# Shaping a minibinder for a GON domain-containing protein

The target, a GON domain-containing protein from the Terrabacteria group: MEYISYCGLLCNECPVYIATARNDEQMKAKVAKEYSSERNQFSIEDINCYGCFWEGNKTSKMCGGCEIRNCAEEKEVKNCACCGDYPCRYITAHVPEESENRKRLDKIKASL

The starting minibinder, 87 residues long: GIKIKYLILLNRKKKILILTRIEKKDGKILIYVKVLQGIKGKDIIKPSKSAEVKNLDFDNPDAEEIRKILREILSDVDDDYIITEVN

Modelled complex:
Amino acid sequence: MEYISYCGLLCNECPVYIATARNDEQMKAKVAKEYSSERNQFSIEDINCYGCFWEGNKTSKMCGGCEIRNCAEEKEVKNCACCGDYPCRYITAHVPEESENRKRLDKIKASL
Amino acid sequence: GIKIKYLILLNRKKKILILTRIEKKDGKILIYVKVLQGIKGKDIIKPSKSAEVKNLDFDNPDAEEIRKILREILSDVDDDYIITEVN
Repeated sequence: MEYISYCGLLCNECPVYIATARNDEQMKAKVAKEYSSERNQFSIEDINCYGCFWEGNKTSKMCGGCEIRNCAEEKEVKNCACCGDYPCRYITAHVPEESENRKRLDKIKASL
Repeated sequence: GIKIKYLILLNRKKKILILTRIEKKDGKILIYVKVLQGIKGKDIIKPSKSAEVKNLDFDNPDAEEIRKILREILSDVDDDYIITEVN
């Protein structure tokens, strides 16, 4: 039972999703520390993602302005591989061709 | 030992999340559920519910069997839930 995001990310393997879904405060603290930088400090409370299809991510510090998700939701597709314009300018700009996310979307498109 | 699996069920229209923890110990399977509602995820079941499950394949859980089990534990679970495993 895979959770494939609009952009091809496998949410099942995302540390933020795993820490959130398990409700594991120690794991959230570890993820927050690993993602923090001088420019962006993350707290345990920022580790709060139930995946790409969860509406709460629209106010997320991490992904609230995602153009790919916004476009996919407007077009009402399951993921970007299911869009007639795939791979569109948003995908080519943000999802590198050699990335696992891109390979996953290409595999889905080939199976349609 | 004890084996644990986590599942999330998401109803996008109702904005409901069902967080499930499935434990297997000594051949017995227990399911613990927590239900969150809304964008901020308000807990609407207190205390959390649990039940023993007899007919679930722990290693390869079937989505339709999970829905059936959750309907028995929770009074209002429709078919519009997306079920995902948590690694």

The site on the target includes aromatic loop residues (Tyr3, Tyr6, Tyr50, Phe53 and Trp54) and the N-terminal Met1. Helices contribute Asn12, Tyr17, Ile18, Ala21 and Gly56, along with the charged Arg22, Glu55 and Glu73. The binder meets them mainly with strands and loops.

Structures and changes in binding alike come from computation, not from the lab. Each design is built on the best one so far, called the current lead.

## The strands and the target's N-terminus

Design 1 combines p.Leu10Gln, p.Leu17Arg and p.Glu85Arg. Binder Leu10 rests on target Phe53, Leu17 lies against target Tyr50 and Trp54, and Glu85 hydrogen-bonds to target Met1 and Asn12. With these replacements, predicted binding drops. Gln10 only grazes the target's rings, Arg17 keeps the leucine's partners, and Arg85 loses the bond to target Asn12. Looser contact may explain the drop, but no replacement can be singled out.

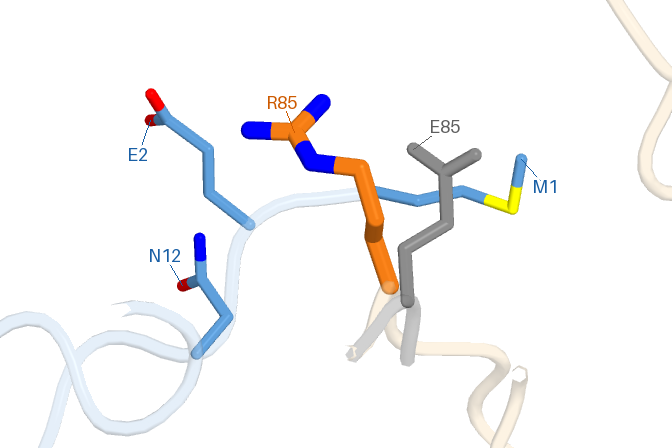
The p.Glu85Arg replacement, with the old side chain gray, the new one orange, and target Met1, Glu2 and Asn12 blue. These views use one predicted model apiece and draw its polar contacts as dashes; the description keeps to bonds found in a majority of the models.

Design 2 makes p.Ile82Met, where the isoleucine just reaches target Phe53. This yields a binder expected to grip more firmly than the current lead, and it becomes the new lead. Met82 settles against both Tyr3 and Phe53 of the target, probably because its longer, flexible side chain reaches rings that the branched isoleucine cannot cover.

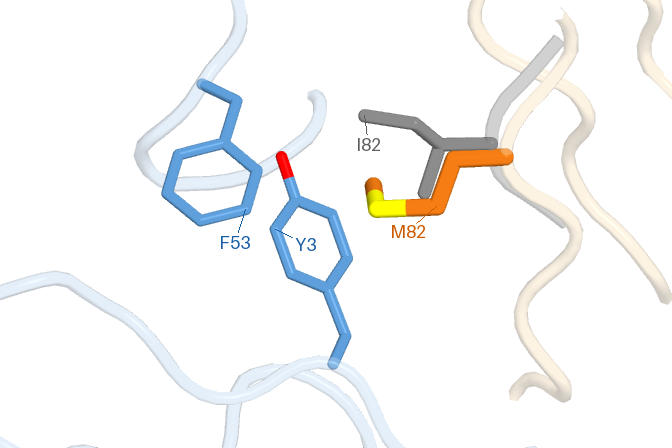
The p.Ile82Met replacement beside target Tyr3 and Phe53.

Design 3 carries p.Tyr6Gln, p.Ala63Ile and p.Glu85Thr. Binder Tyr6 leans on target Arg22, Ala63 brushes target Met1, and Glu85 pairs backbone to backbone with that methionine. Compared with the current lead, it shows a large loss of predicted affinity. Gln6 and Thr85 add hydrogen bonds to target Ala21 and Asn12, and Ile63 sits against target Met1. However, the backbone pairing disappears, as does binder Arg12's salt bridge with target Glu73, and the new contacts apparently cannot compensate.

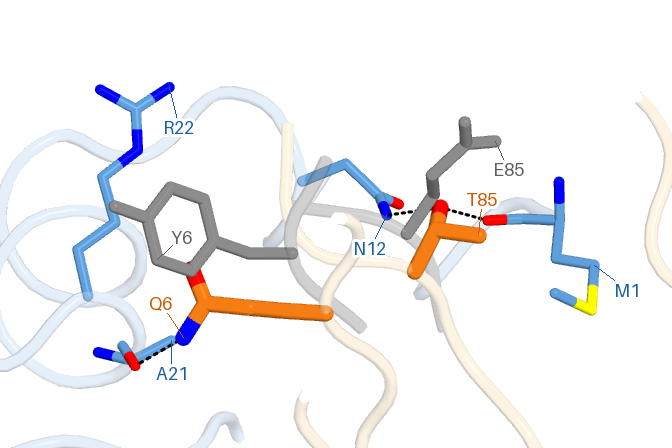
The p.Glu85Thr and p.Tyr6Gln replacements with target Met1, Asn12, Ala21 and Arg22.

## Around target Glu55 and Glu73

Design 4 pairs p.Ile8Val with p.Lys15His. Binder Ile8 nestles among target Tyr17, Ala21 and Tyr50, while Lys15 forms a salt bridge with target Glu55. Modelled binding falls sharply. No reliable arrangement of the complex emerges, so reduced nonpolar bulk and lost charge are only possible causes.

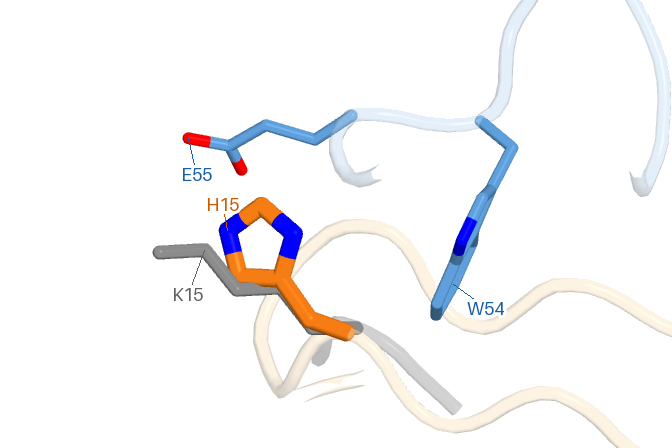
The p.Lys15His replacement, overlaid on the earlier pose, near target Trp54 and Glu55.

Design 5 makes p.Lys15Leu alone, again changing the partner of target Glu55. The result is predicted to grip far less firmly than the current lead, and its placement on the target is uncertain. Here the loss belongs to one replacement, which suggests that a nonpolar side chain suits this acidic neighborhood much less well than lysine does.

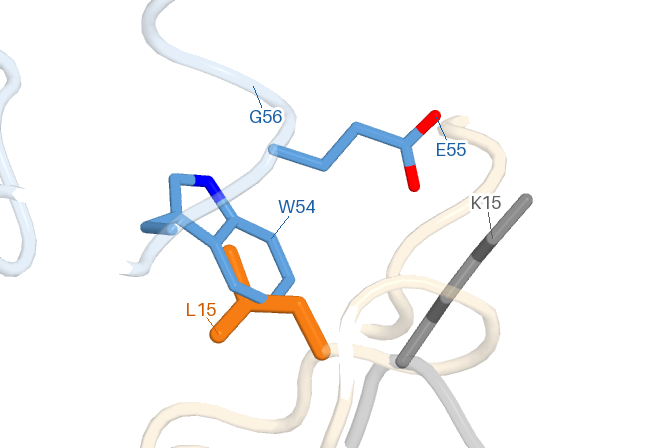
The p.Lys15Leu replacement, overlaid on the earlier pose, near target Trp54, Glu55 and Gly56.

Design 6 combines p.Arg12Trp and p.Val86Ala. Binder Arg12 hydrogen-bonds to the target's Tyr6 and Phe53 backbone and pairs with its Glu73, while Val86 covers target Tyr17, Ile18 and Ala21. Relative to the current lead, computed affinity declines. Trp12 lies against target Phe53, Glu76, Val77 and Lys78 without arginine's polar bonds, and Ala86 hardly reaches its patch. Binder Lys15 picks up a salt bridge to target Glu73, which may cushion the loss.

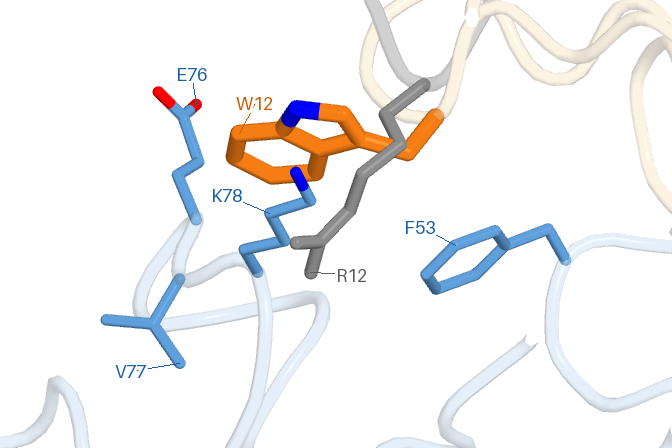
The p.Arg12Trp replacement, with the old binder overlaid on the new pose, near target Phe53, Glu76, Val77 and Lys78.

Design 7 introduces p.Tyr6Asn and p.Arg12Pro. The tyrosine contacts target Arg22, and the arginine engages target Tyr6, Phe53 and Glu73. Predicted binding drops steeply. Asn6 makes only glancing contact, and Pro12 keeps just the contact with target Phe53. Binder Glu85 also lets go of target Met1. Both new side chains seem too short for the old roles, and proline has no charge to offer.

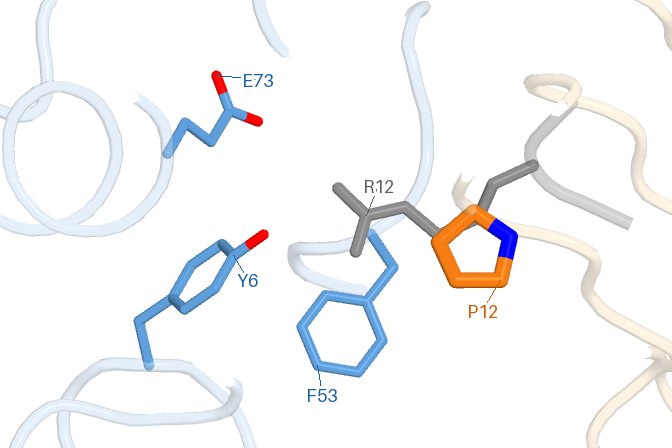
The p.Arg12Pro replacement with target Tyr6, Phe53 and Glu73.

## Target Met1 and the surface around Tyr50

Design 8 makes p.Ile83Leu at a residue lying against target Met1. The binder is expected to hold about as firmly as the current lead, and the replacement is not kept. Leu83 makes the same contact, so the branching of this nonpolar side chain seems to matter little.

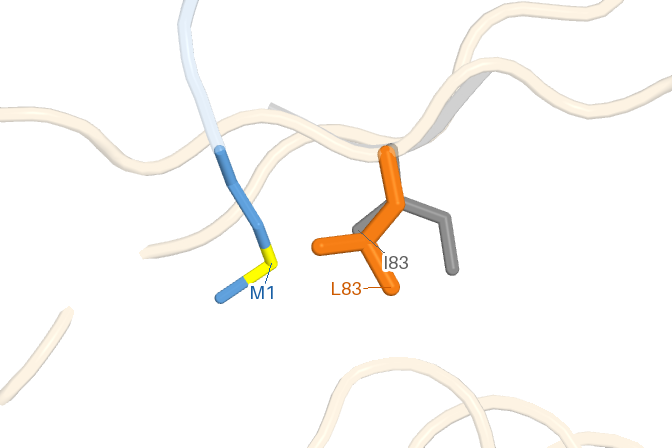
The p.Ile83Leu replacement beside target Met1.

Design 9 joins p.Tyr6Asn to p.Leu17Pro. The tyrosine meets target Arg22, and the leucine spans target Tyr50 and Trp54. Against the current lead, it shows a large loss of modelled affinity, with no dependable pose. Proline lacks the backbone NH used in strand pairing and may distort the binder's sheet, although Asn6 could also contribute.

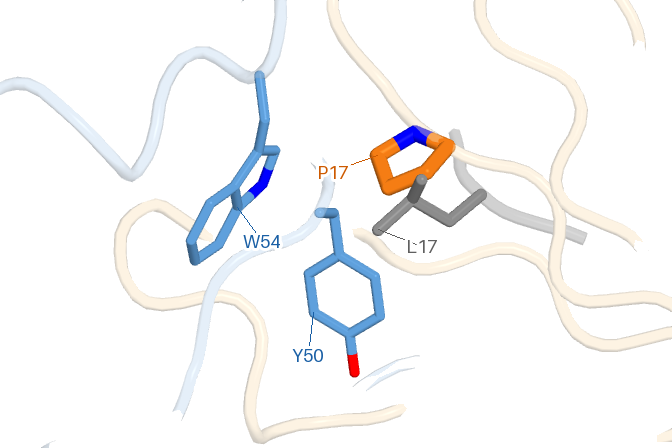
The p.Leu17Pro replacement with target Tyr50 and Trp54.

Design 10 carries p.Ile8Tyr and p.Lys15His, changing the isoleucine among target Tyr17, Ala21 and Tyr50 and the lysine paired with target Glu55. Computed binding falls greatly. Tyr8 keeps the same neighbors, His15 trades the salt bridge for a hydrogen bond, and binder Arg12 loses its bond to the backbone of target Phe53. Crowding by the ring and loss of charge are both plausible causes.

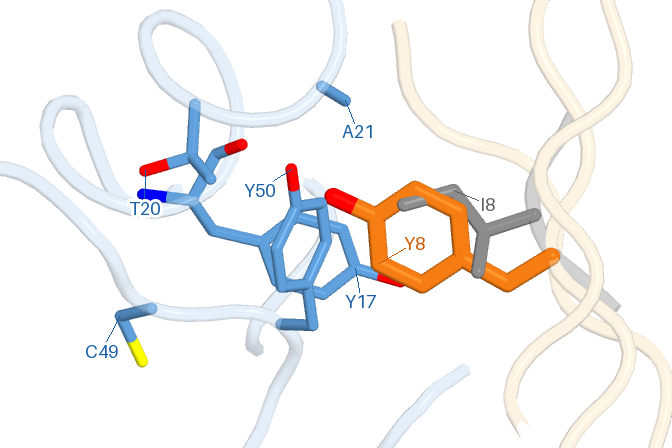
The p.Ile8Tyr replacement among target Tyr17, Ala21 and Tyr50.

Design 11 combines p.Leu10Arg and p.Asn87Tyr. In the current lead, Leu10 touches target Phe53 and Trp54, and Asn87 bonds through its backbone to target Asn12 and Arg22. The pair yields a far weaker predicted grip. Tyr87 preserves those bonds, whereas Arg10 leaves target Phe53 and hydrogen-bonds to target Tyr17. Binder Ile8 loses target Tyr50, and binder Arg12 loses its salt bridge. Arg10 is the likelier source of the disturbance, though it is not tested alone.

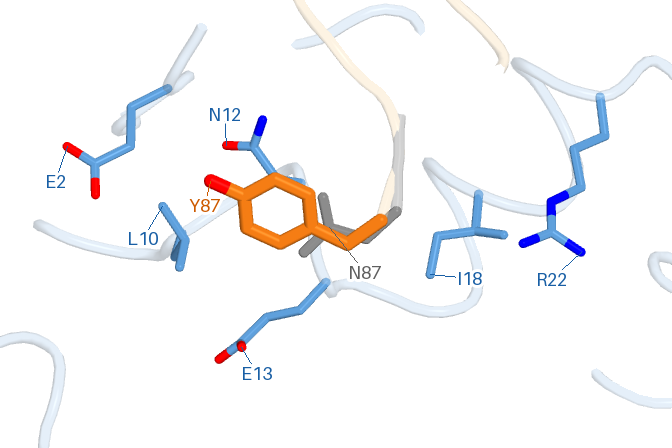
The p.Asn87Tyr replacement near target Asn12, Glu13, Ile18 and Arg22.

Design 12 pairs p.Ile8Ala with p.Leu19Glu. Both original residues contact target Tyr50, and the isoleucine also meets target Tyr17 and Ala21. Compared with the current lead, predicted affinity is much lower, and the bound arrangement is unresolved. Alanine may leave a gap, while glutamate may be costly to bury against a largely nonpolar surface.

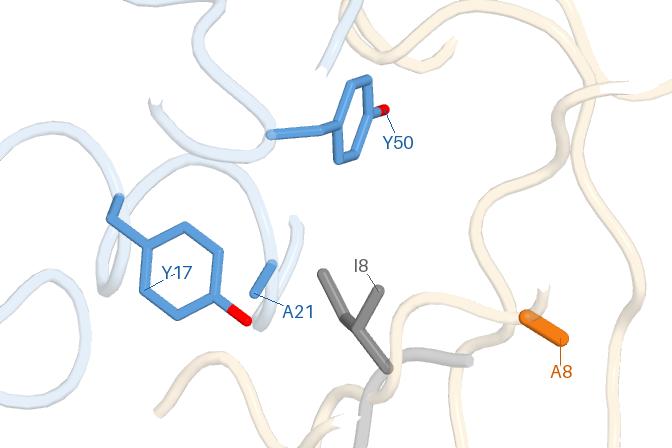
The p.Ile8Ala replacement, overlaid on the earlier pose, with target Tyr17, Ala21 and Tyr50.

## Target Phe53, Trp54 and their surroundings

Design 13 introduces p.Gly38Tyr and p.Ile83Val. Binder Gly38 scarcely meets target Trp54, and Ile83 rests on target Met1. Modelled binding rises, and both replacements pass into the current lead. Tyr38 spreads over target Trp54, Glu55 and Gly56, binder Asp43 gains a hydrogen bond to that tryptophan, and Val83 stays on target Met1. The added aromatic surface is a likely reason, although the replacements are not separated. Binder Lys15 loses its salt bridge here, so that bond is evidently dispensable in this setting.

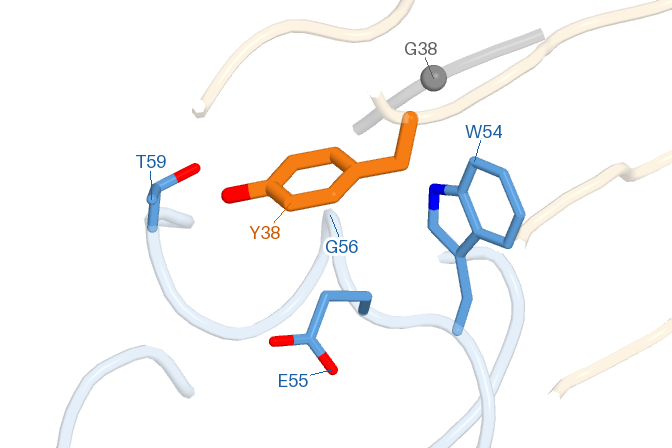
The p.Gly38Tyr replacement with target Trp54, Glu55, Gly56 and Thr59.

Design 14 carries p.Arg12Pro, p.Asp43Gly and p.Val83Leu. The arginine engages target Tyr6, Phe53 and Glu73, the aspartate bonds to target Trp54, and the valine touches target Met1. This binder is expected to grip far less firmly than the current lead, and it cannot be placed with confidence. Since leucine at position 83 is tolerated in design 8, suspicion falls on the other two replacements.

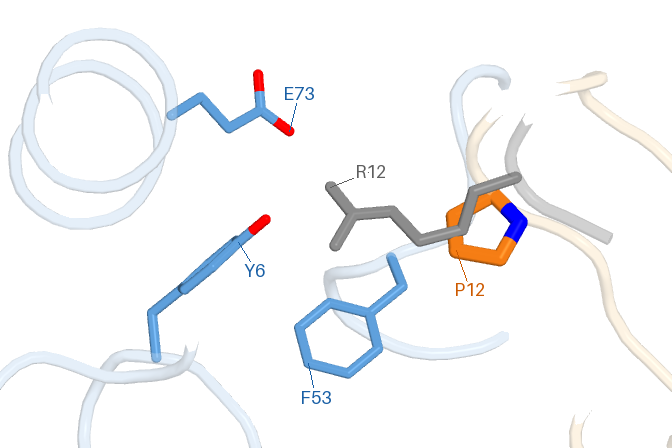
The p.Arg12Pro replacement, overlaid on the earlier pose, with target Tyr6, Phe53 and Glu73.

Design 15 makes p.Ser75Gly at a loop position with no consistent target contact. It shows essentially no change in computed affinity, and the current lead stays. Gly75 makes no lasting contact either, which probably explains the indifference.

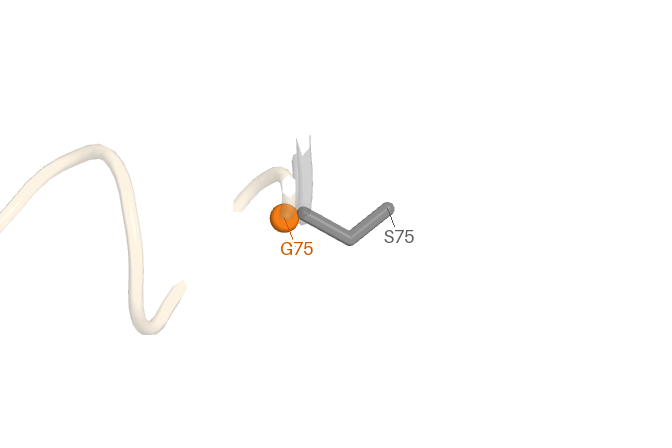
The p.Ser75Gly replacement, with no target residue near enough to draw.

Design 16 combines p.Arg12Leu and p.Lys34Leu. The arginine links target Tyr6, Phe53 and Glu73, while the lysine only skims target Asn23. Predicted binding drops markedly. Leu12 touches target Phe53 but forms neither hydrogen bond nor salt bridge, and Leu34 has no stable partner. Together with the tryptophan and proline variants, this suggests that nonpolar contact alone is insufficient at position 12.

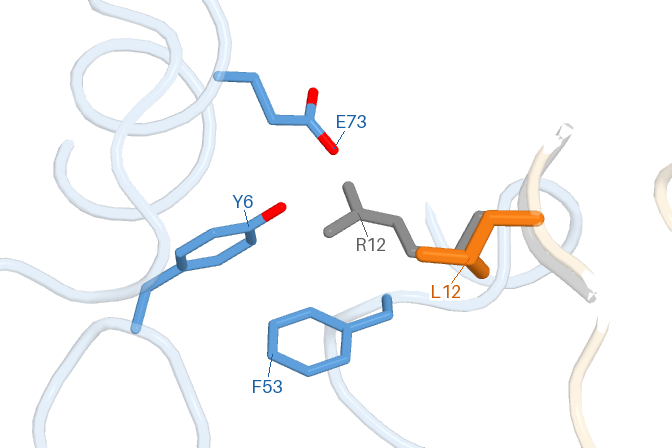
The p.Arg12Leu replacement with target Tyr6, Phe53 and Glu73.

Design 17 introduces p.Leu7Phe, p.Leu10Gln and p.Leu19Asn. Binder Leu7 grazes target Met1, Leu10 lies on target Phe53 and Trp54, and Leu19 on target Tyr50. Together they yield a firmer predicted grip, and all three enter the current lead. Phe7 presses against target Met1, Gln10 keeps both rings while hydrogen-bonding to the backbone of target Trp54, and Asn19 bonds to the backbone of target Ala21. Neutral amides may help by satisfying exposed backbone groups. Gln10 also appears in design 1, however, so its value may depend on the accompanying replacements.

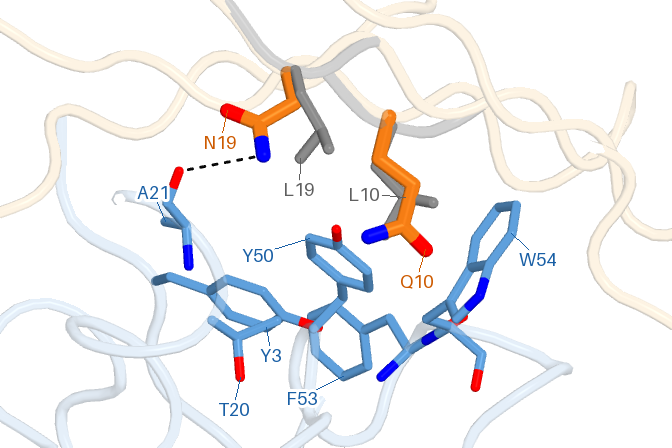
The p.Leu10Gln and p.Leu19Asn replacements near target Ala21, Tyr50, Phe53 and Trp54.

Design 18 carries p.Leu17Arg, p.Tyr38Phe and p.Glu85Asp. Binder Leu17 contacts target Tyr50 and Trp54, Tyr38 covers target Trp54 through Gly56, and Glu85 makes backbone bonds to target Met1 and Asn12. Compared with the current lead, it shows a large loss of predicted affinity. Arg17 and Phe38 keep those partners, but Asp85 loses both bonds, and binder Ile8 parts from target Tyr17 and Tyr50. As in design 1, charge at position 17 or disturbed bonding at position 85 could be responsible.

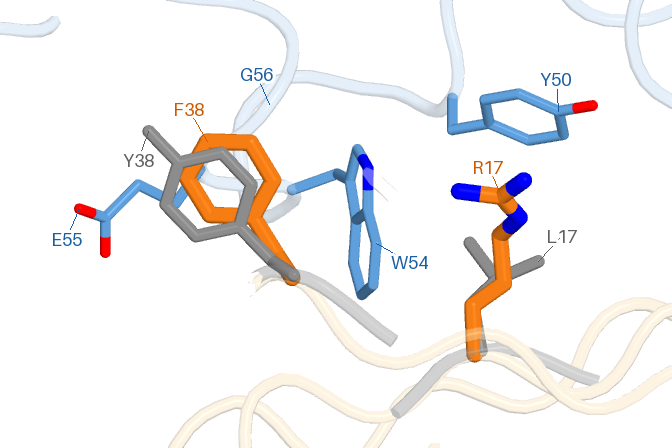
The p.Tyr38Phe and p.Leu17Arg replacements with target Tyr50, Trp54, Glu55 and Gly56.

## The whole interface

Design 17 is the best overall and is predicted to bind far better than the start. It carries p.Leu7Phe, p.Leu10Gln, p.Leu19Asn, p.Gly38Tyr, p.Ile82Met and p.Ile83Val.

Its sequence: GIKIKYFILQNRKKKILINTRIEKKDGKILIYVKVLQYIKGKDIIKPSKSAEVKNLDFDNPDAEEIRKILREILSDVDDDYMVTEVN

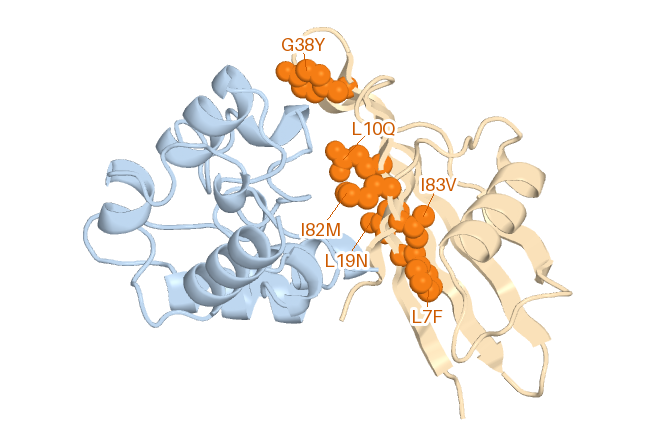
The final complex, with the target pale blue, the binder pale orange, and side chains that differ from the start as orange spheres.

The predictions favor a binder that covers the target's aromatic and nonpolar surface with well-fitted side chains. Met82, against target Tyr3 and Phe53, has the most direct support. Binder Ile8, Leu17 and Val86 supply medium-sized aliphatic groups, Tyr38 lays a ring on target Trp54, and Phe7 meets target Met1. Position 83 accepts isoleucine, leucine or valine.

Among polar contacts, the predictions favor arginine at binder position 12, reaching target Tyr6 and Glu73, and glutamate at 85, with its backbone bonds to target Met1 and Asn12 intact. Neutral amides at 10 and 19 do well alongside Phe7. Lysine remains the preferred residue at 15, even though its salt bridge does not persist.

They disfavor leucine at 15 and, on the evidence of combined replacements, removing Arg12 or binder Tyr6, resizing Ile8, putting proline in the strand at 17, or placing charges at 10, 17 or 19 against the target's rings.